Engineer: The surface this nanobody covers is on a bacterial glutaredoxin, around its Cys-Pro-Tyr-Cys motif and the neighbouring loops.

The target sequence is: MSSTQNVVVLSKPHCPYCDMARALLDKMGVDYTTRTLGKDLTREEVFELAPQARTFPQIIINNQVIGGYNQLNTYIENTGFNGTGYTL

The starting nanobody is: QVQLQESGGGLVQAGGSLRLSCAASGSPLSNYDAGWYRQAPGKEREFVATIIRNGYTSYADSVKGRFTISRDNAKNTVYLQMNSLKPEDTAVYYCAVDPSYGDFGYEDIDYWGQGTQVTVSS

A model of the two together, with the target as the first chain:
Amino acid sequence: MSSTQNVVVLSKPHCPYCDMARALLDKMGVDYTTRTLGKDLTREEVFELAPQARTFPQIIINNQVIGGYNQLNTYIENTGFNGTGYTL
Amino acid sequence: QVQLQESGGGLVQAGGSLRLSCAASGSPLSNYDAGWYRQAPGKEREFVATIIRNGYTSYADSVKGRFTISRDNAKNTVYLQMNSLKPEDTAVYYCAVDPSYGDFGYEDIDYWGQGTQVTVSS
């Protein structure tokens, strides 16, 4: 059954890579939510959601941590991700 | 291991300019994203500016339009051009670098300089 994938961007203020990740998702027409450290995200929550992460952003797709901007770019290339749950 | 040394601080009148330098040694600066942070007495260290390896920059709202971060990989040096200085810019300024492809919170950065004092008087 087709469904829109759940995409979350864990972000921080003043973060060029965060801006680049959101711009990439926007370009692809993918819906996502942003959670921002110091607004609606704590460091404890970052550890719980992405325990191996050391940097921002962290992109999470259907509860799978993809990683940062470079990993999102690679994920798209390797899987044909387009936000729908269908592969190319 | 990379080591960082800031220079260029000093006493300057309000409205004046300073250029801070951060010389890196032990590793090519091209392997790092770079940033400037500052700490005034009795306050927490705060973000000032960052420049990532592809040249993209970000600035704190309080310095946007007045400060410019740049890098010269041939000289292995990061710069902070500070114009239109105000007394509230008075702080110790720290250079920091990060080998990851991502932005750290200030508390997660491993490589810092020793700091250089900037004092802005009226």
């Amino acid at each position: 059954m087709s469904s829109t994938q759940n995409v979350v961007v864990l972000s921080k203020p003043h973060c060029p890579y965060c801006d680049m990740a959101r711009a990439l998702l926007d370009k692809m027409g993918v819906d996502y939510t942003t959670r921002t450290l110091g607004k609606d995200l704590t460091r404890e929550e970052v550890f719980e959601l992405a325990p191996q992460a050391r940097t921002f952003p962290q992109i999470i797709i259907n509860n799978q941590v993809i990683g940062g901007y470079n990993q999102l770019n690679t994920y798209i290339e390797n899987t044909g991700f387009n936000g729908t749950g269908y592969t190319l | 291991q990379v080591q960082l040394q800031e220079s260029g601080g000093g006493l300057v009148q309000a409205g004046g300019s300073l250029r801070l330098s951060c010389a890196a040694s032990g590793s090519p600066l091209s392997n790092y994203d770079a940033g400037w942070y500052r700490q005034a007495p009795g306050k927490e260290r705060e973000f000032v500016a960052t420049i990532i390896r592809n040249g993209y920059t970000s600035y704190a709202d309080s310095v946007k339009g007045r400060f410019t971060i740049s890098r010269d990989n041939a000289k292995n040096t990061v710069y902070l051009q500070m114009n239109s200085l105000k007394p509230e810019d008075t702080a110790v300024y720290y250079c920091a670098v990060d080998p990851s492809y991502g932005d750290f919170g200030y508390e997660d950065i491993d490589y810092w300089g020793q700091g250089t004092q900037v004092t802005v008087s009226s």

Numbering runs sequentially along each chain, with no antibody scheme. How do the two meet?

Analyst: The binder's Asp33, in CDR1, hydrogen-bonds to the target's Tyr17. CDR2 lies across the target's His14, Pro16, Tyr17 and Met20, with framework Phe47 also against His14. CDR3 reaches the target's Lys12, Cys15, Tyr17, Thr55, Phe56 and Asn70, and forms a salt bridge with its Arg43. All structures and binding effects here are computed estimates that only experiments could confirm.

Engineer: Taking the start as our working design, is Asp33Asn+Ser58Tyr tolerated without loss of affinity?

Analyst: No, predicted affinity is lost. Asp33 gives up its charge beside the target's Tyr17, while Ser58 in CDR2, which rests against the target's His14 and Pro16, becomes much bulkier. The candidate has no reliable pose, and either substitution could be responsible.

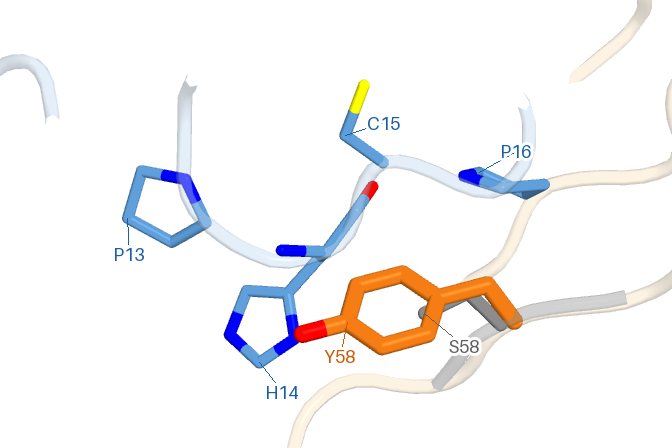
Ser58Tyr overlaid on the earlier pose near the target's His14 and Pro16, with the old side chain gray, the new one orange and target residues blue. Each close-up shows one of several predicted models, with close polar atoms joined by dashes; only those that persist from model to model count as bonds in the text.

Engineer: Would Asp33Thr alone help or hurt the interaction?

Analyst: Hurt, by prediction, and its placement is uncertain. Threonine is shorter and uncharged, so it may be unable to reproduce aspartate's hydrogen bond to the target's Tyr17.

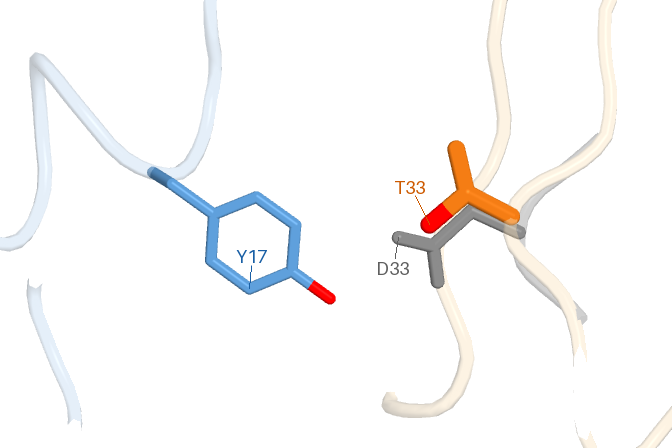
Asp33Thr overlaid on the earlier pose beside the target's Tyr17.

Engineer: If I introduce Asp103Asn in CDR3, does binding go down?

Analyst: No, predicted binding goes up. Asp103 lies against the target's Lys12 and Cys15 and makes a backbone hydrogen bond with its Phe56. Asn103 only grazes Lys12, Arg54, Thr55 and Phe56, and the binder's Gly102 now supplies the backbone bond. These lighter contacts don't explain the gain, though a neutral amide may be cheaper to shield from water. This becomes the working design.

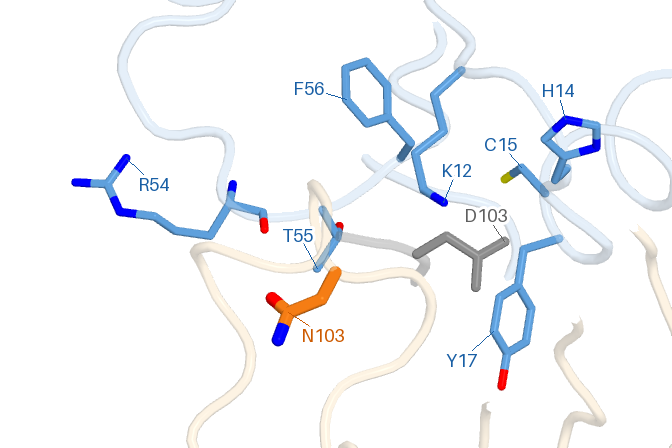
Asp103Asn among the target's Lys12, Cys15, Thr55 and Phe56.

Engineer: Is Tyr101Gln+Gly102Glu a favourable change?

Analyst: No, it is predicted to be unfavourable. In CDR3, Tyr101 rests on the target's Tyr17, next to Gly102 and its bond to the target's Phe56. The pair removes a ring and adds a charged side chain where there is none. With no dependable pose, I can't separate the effects.

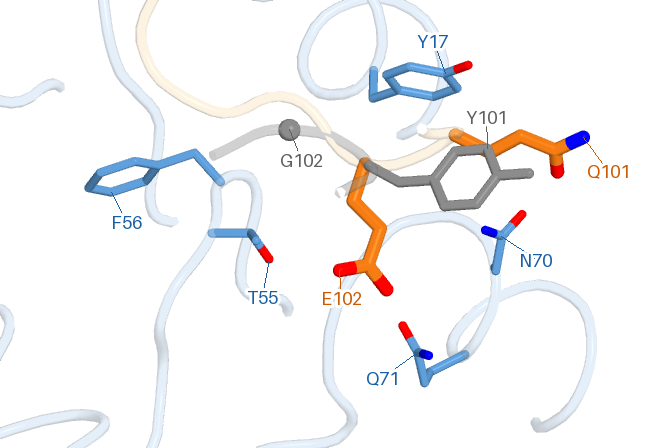
Tyr101Gln+Gly102Glu near the target's Tyr17, Phe56 and Asn70.

Engineer: Is Ser58Tyr+Tyr101Asp tolerated?

Analyst: No, much of the predicted affinity is lost, and the binding geometry is unresolved. Tyrosine could crowd the target's His14 and Pro16, while aspartate replaces the ring against its Tyr17 with a charge. Either might matter.

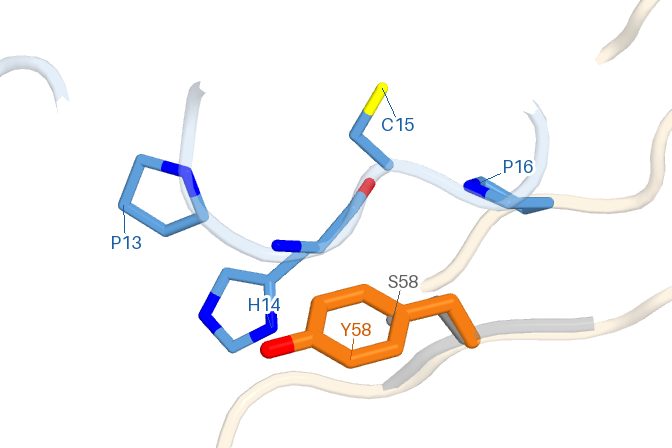
Ser58Tyr overlaid on the earlier pose by the target's His14, Cys15 and Pro16.

Engineer: Would Ser58Tyr by itself help or hurt?

Analyst: Hurt badly, in the prediction, so it needs no partner to cause a large loss. There is no trustworthy pose, but serine already fits against the target's His14 and Pro16, and I infer that a ring has too little room. Every candidate carrying it fares worse.

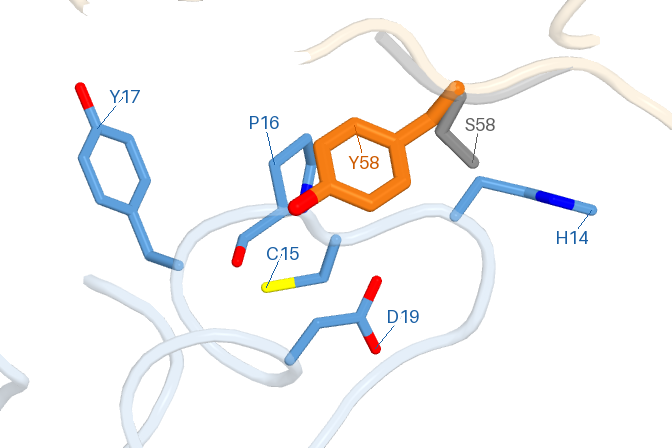
Ser58Tyr alone, overlaid on the earlier pose near the target's His14, Pro16 and Asp19.

Engineer: If I introduce Asn54Met in CDR2, does binding go down?

Analyst: No, computed binding holds steady. Asn54 just brushes the target's Met20, whereas methionine settles against it. The nonpolar side chains suit each other, but the extra contact brings no clear benefit, so Asn54 stays.

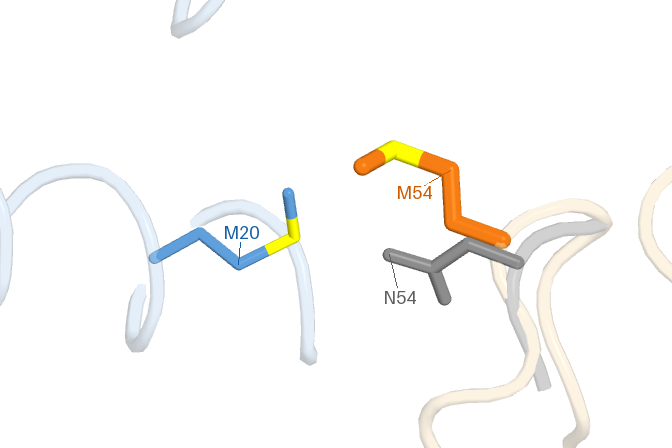
Asn54Met beside the target's Met20.

Engineer: Is Thr50Arg favourable?

Analyst: No, it is predicted to be strongly unfavourable. Thr50 in CDR2 sits against the target's Pro16. Arginine yields no credible pose, plausibly because a long, charged side chain fits poorly against that compact, nonpolar ring.

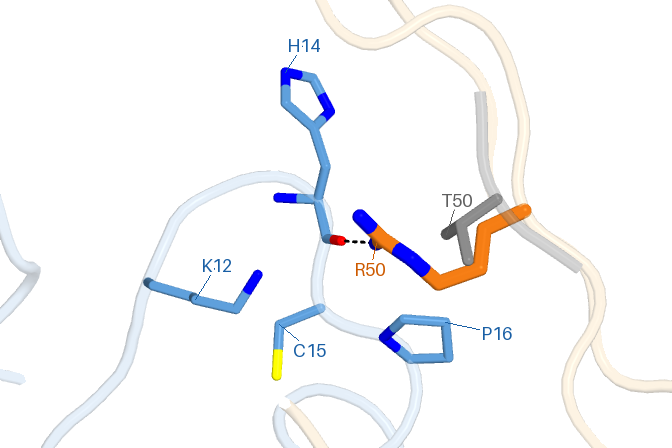
Thr50Arg near the target's Lys12, His14 and Pro16.

Engineer: Is Phe104Trp in CDR3 tolerated?

Analyst: Yes, with predicted affinity about unchanged. Phenylalanine lies against the target's Arg54, Thr55 and Phe56, while tryptophan only skims its Lys12. The working design's salt bridge from Glu107 to the target's Arg43 also disappears. The contacts don't explain why this costs so little. Phe104 stays.

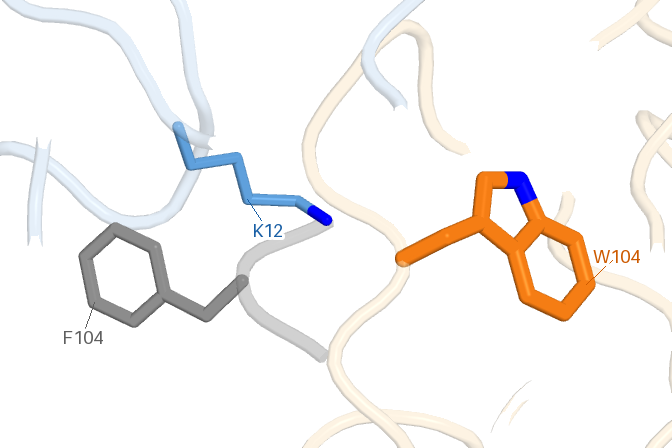
Phe104Trp near the target's Lys12, with the old binder overlaid on the new pose.

Engineer: Would Ile52His+Phe104Leu help or hurt?

Analyst: Hurt, with a large predicted loss and no settled pose. Ile52 in CDR2 nestles against the target's Pro16 and Tyr17, where a polar, flat histidine may fit poorly. Leucine also removes the ring beside the target's Thr55 and Phe56, so the cause remains open.

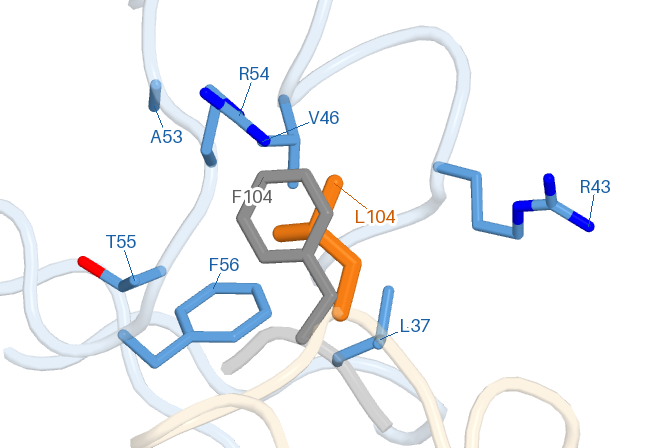
Phe104Leu near the target's Arg54, Thr55 and Phe56.

Engineer: If I introduce Gly102Glu alone, does binding go down?

Analyst: Yes, predicted binding drops, so this substitution could account for the earlier loss alongside Tyr101Gln. The new pose is uncertain. Glycine's flexibility and lack of a side chain probably let the binder's backbone approach the target's Phe56 closely enough to hydrogen-bond.

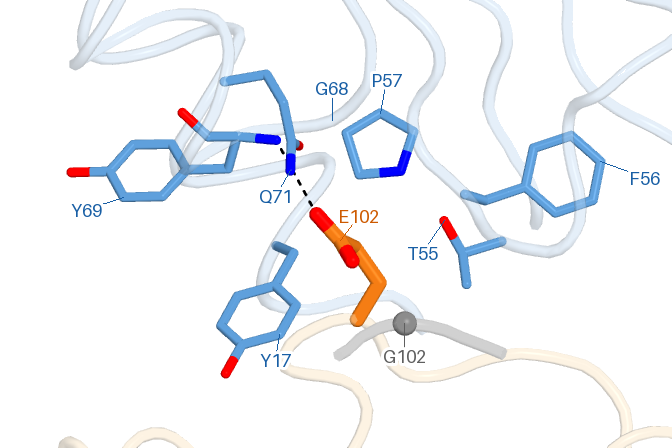
Gly102Glu near the target's Tyr17, Thr55 and Phe56.

Engineer: Is Ile52Asn+Tyr56Leu favourable?

Analyst: No, markedly unfavourable in the prediction, without a reliable pose. Asparagine reduces the nonpolar cover on the target's Pro16 and Tyr17, and leucine replaces the CDR2 ring lying on its Met20. Both candidates that replace Ile52 lose heavily, which is suggestive, but neither isolates it.

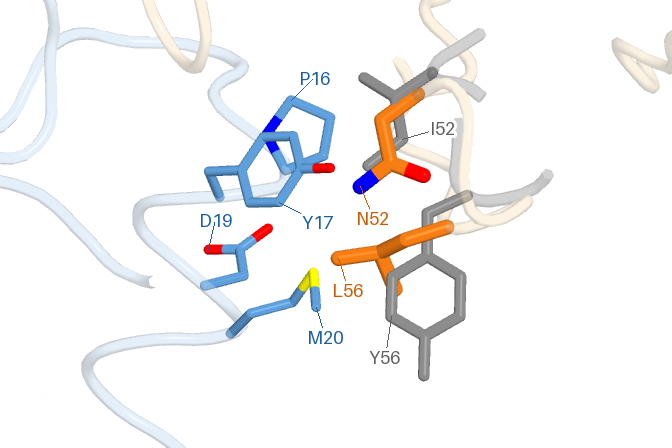
Ile52Asn+Tyr56Leu near the target's Pro16, Tyr17 and Met20.

Engineer: Is Asn54Ile tolerated?

Analyst: Yes, with expected affinity essentially unchanged. Like methionine, isoleucine turns a glancing touch on the target's Met20 into fuller contact, although here the binder's Glu107 loses its salt bridge to Arg43. Nonpolar bulk at this position seems to offer little, and we keep the working design.

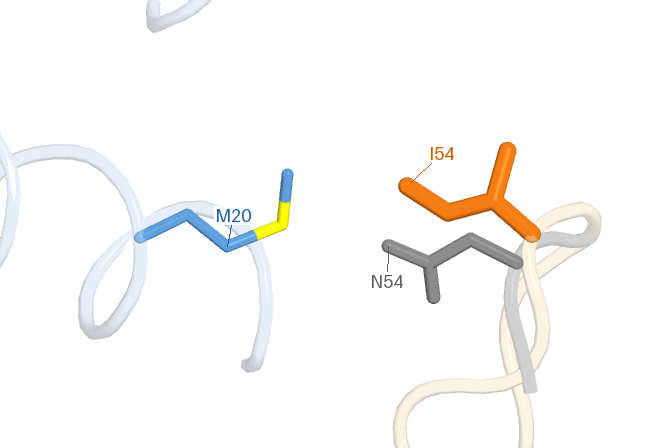
Asn54Ile beside the target's Met20.

Engineer: Would Tyr56Gln+Tyr59Arg, both in CDR2, help or hurt?

Analyst: Neither, really, by prediction. Gln56 lies on the target's Met20 as tyrosine does. Position 59 hydrogen-bonds to the target's His14 through its backbone, which arginine preserves. Neither ring appears essential, but the pair isn't carried forward.

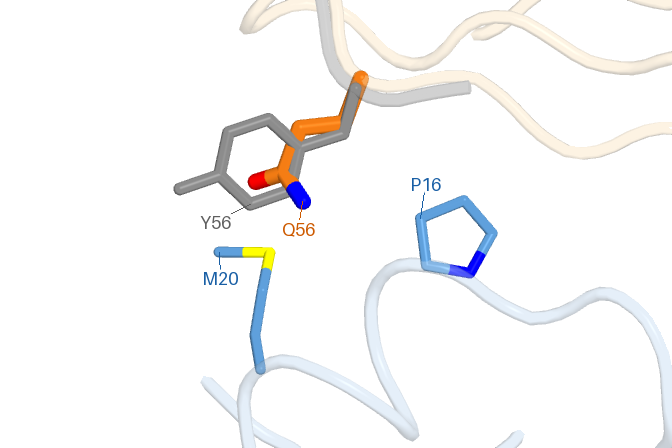
Tyr56Gln near the target's Pro16 and Met20.

Engineer: If I introduce Asn54Gln+Phe104Arg, does binding go down?

Analyst: No, predicted binding goes up substantially. Where Asn54 hardly reaches the target's Met20, the longer glutamine hydrogen-bonds to its Tyr17 and rests against the ring. Arg104 keeps phenylalanine's contact with the target's Thr55, though it brings a positive charge close to the target's Arg54, which would ordinarily be a cost.

Elsewhere, the binder's Ser58 gains a hydrogen bond to His14, Tyr101 meets Asn70 and Asn103 meets Cys15, while Glu107 loses its salt bridge. The glutamine's bond is an appealing explanation, but neither substitution is tested alone. Both enter the working design.

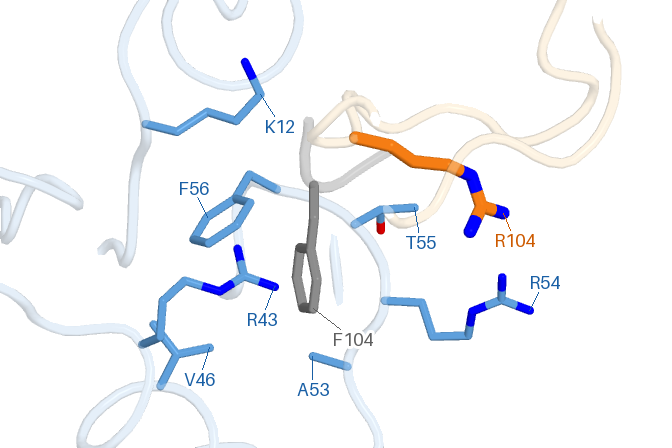
Phe104Arg near the target's Arg43, Arg54, Thr55 and Phe56.

Engineer: Is Gly102Leu+Asn103Gly favourable?

Analyst: No, it carries a large predicted penalty and can't be placed with confidence. Asn103 now lies against the target's Cys15 and Tyr17, hydrogen-bonding to the backbones of Tyr17 and Phe56. Glycine removes that side chain, while leucine adds bulk where Gly102 skims the target's Tyr17, Thr55 and Phe56. Either could disrupt the loop's fit.

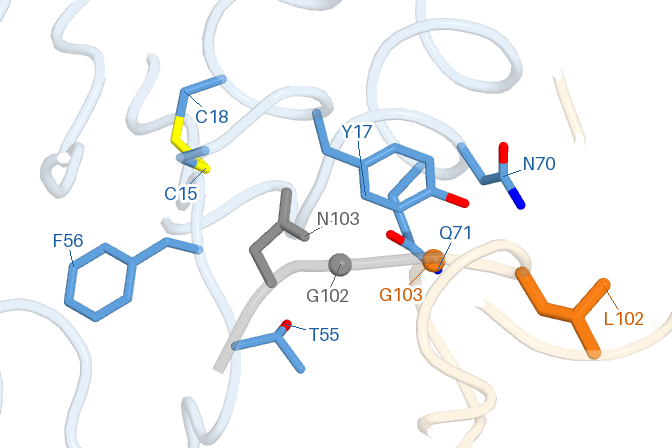
Gly102Leu+Asn103Gly overlaid on the earlier pose near the target's Cys15, Tyr17 and Phe56.

Engineer: Is Ser100Asp+Asp108Asn in CDR3 tolerated?

Analyst: No, predicted affinity falls steeply, and no clear pose emerges. Asp108 holds the working design's salt bridge to the target's Arg43, which neutral asparagine cannot form. Ser100, lightly touching the target's Tyr17 and Thr55, acquires a charge at the same time, so I can't assign the loss to the bridge alone.

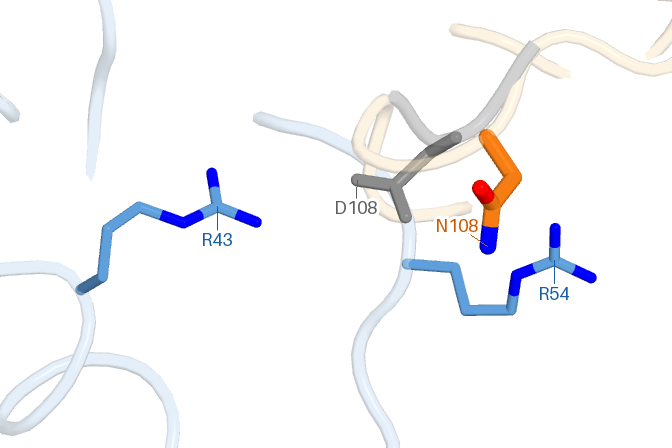
Asp108Asn overlaid on the earlier pose near the target's Arg43 and Arg54.

Engineer: Would Tyr101Gly+Gly105Leu help or hurt?

Analyst: Help, according to the prediction. Gly101 keeps only a trace of tyrosine's contact with the target's Tyr17 and Asn70. Further along CDR3, Gly105 merely grazes the target's Lys12, whereas leucine lies against its Leu37 and Phe56, a natural hydrophobic match. The salt bridge to Arg43 passes from the binder's Asp108 to Glu107. Leucine's packing or glycine's flexibility could contribute, and the pair joins the working design together.

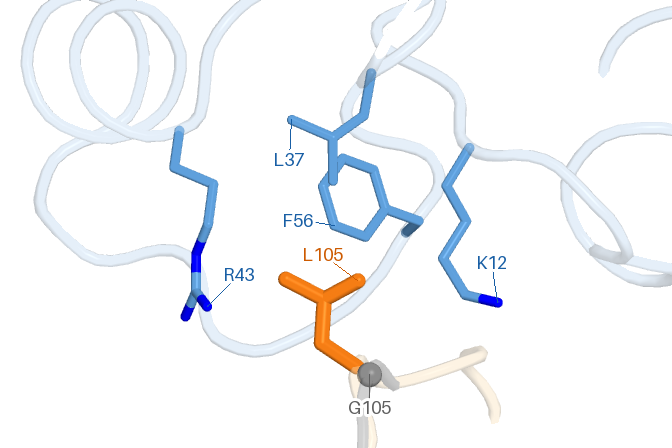
Gly105Leu near the target's Lys12, Leu37 and Phe56.

Engineer: If I introduce Thr57His+Arg104Gln, does binding go down?

Analyst: Yes, predicted binding drops sharply. Position 57 in CDR2 only brushes the target's Pro16 with either side chain. Gln104 exchanges arginine's contacts with the target's Arg54 and Thr55 for a backbone hydrogen bond to its Lys12. That exchange may matter, but tryptophan loses those contacts harmlessly in an earlier design, so the cause is unsettled. Neither substitution is kept.

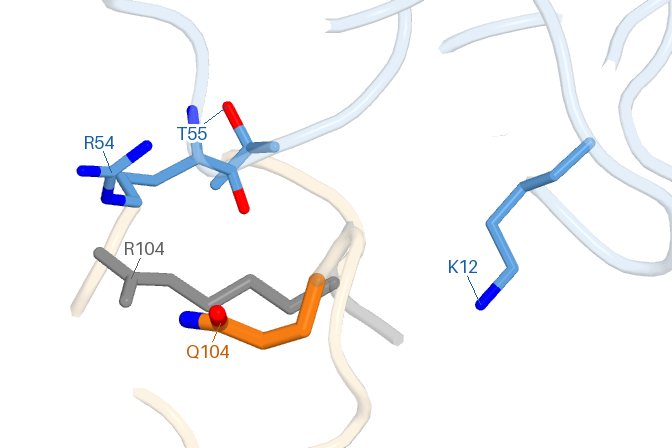
Arg104Gln near the target's Lys12, Arg54 and Thr55.

Engineer: Which design comes out best overall?

Analyst: The one carrying Asn54Gln+Tyr101Gly+Asp103Asn+Phe104Arg+Gly105Leu. It is predicted to bind far better than the start, with a confidently modelled interface.

Its sequence is: QVQLQESGGGLVQAGGSLRLSCAASGSPLSNYDAGWYRQAPGKEREFVATIIRQGYTSYADSVKGRFTISRDNAKNTVYLQMNSLKPEDTAVYYCAVDPSGGNRLYEDIDYWGQGTQVTVSS

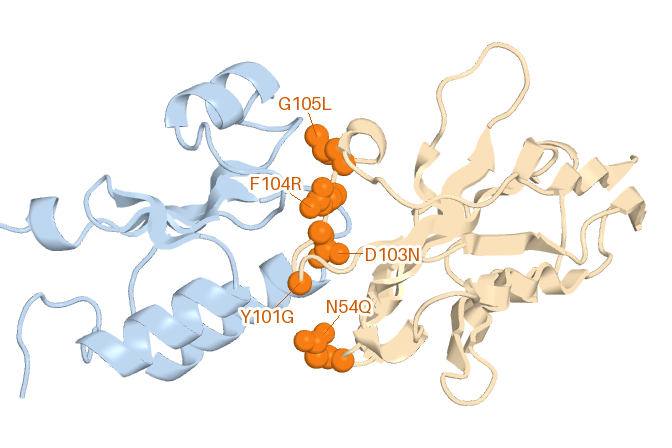
The whole final complex, with the target pale blue, the binder pale orange and side chains that differ from the start as orange spheres.

Engineer: What does this target want from a binder?

Analyst: The predictions favour a close fit around its His14, Pro16 and Tyr17. On the binder, that means small Ser58, compact Thr50 and probably nonpolar Ile52, supported by Phe47 and the backbone of position 59. The target's Tyr17 takes hydrogen bonds from Asp33, Gln54 and, at its backbone, Asn103. Position 56 covers the target's Met20 and seems not to require a ring.

In CDR3, they favour glycine at 102 and neutral asparagine at 103, bringing the backbone up to the target's Phe56. An acidic side chain at 107 or 108 pairs with its Arg43. Arg104 against the target's Arg54 and Thr55, and hydrophobic Leu105 against its Leu37 and Phe56, belong to the best design, although they, like Gln54 and Gly101, are supported only as members of pairs.

The clearest things to avoid are tyrosine at 58, arginine at 50, glutamate at 102 and threonine at 33. Extra nonpolar contact with the target's Met20 from position 54 earns no predicted gain.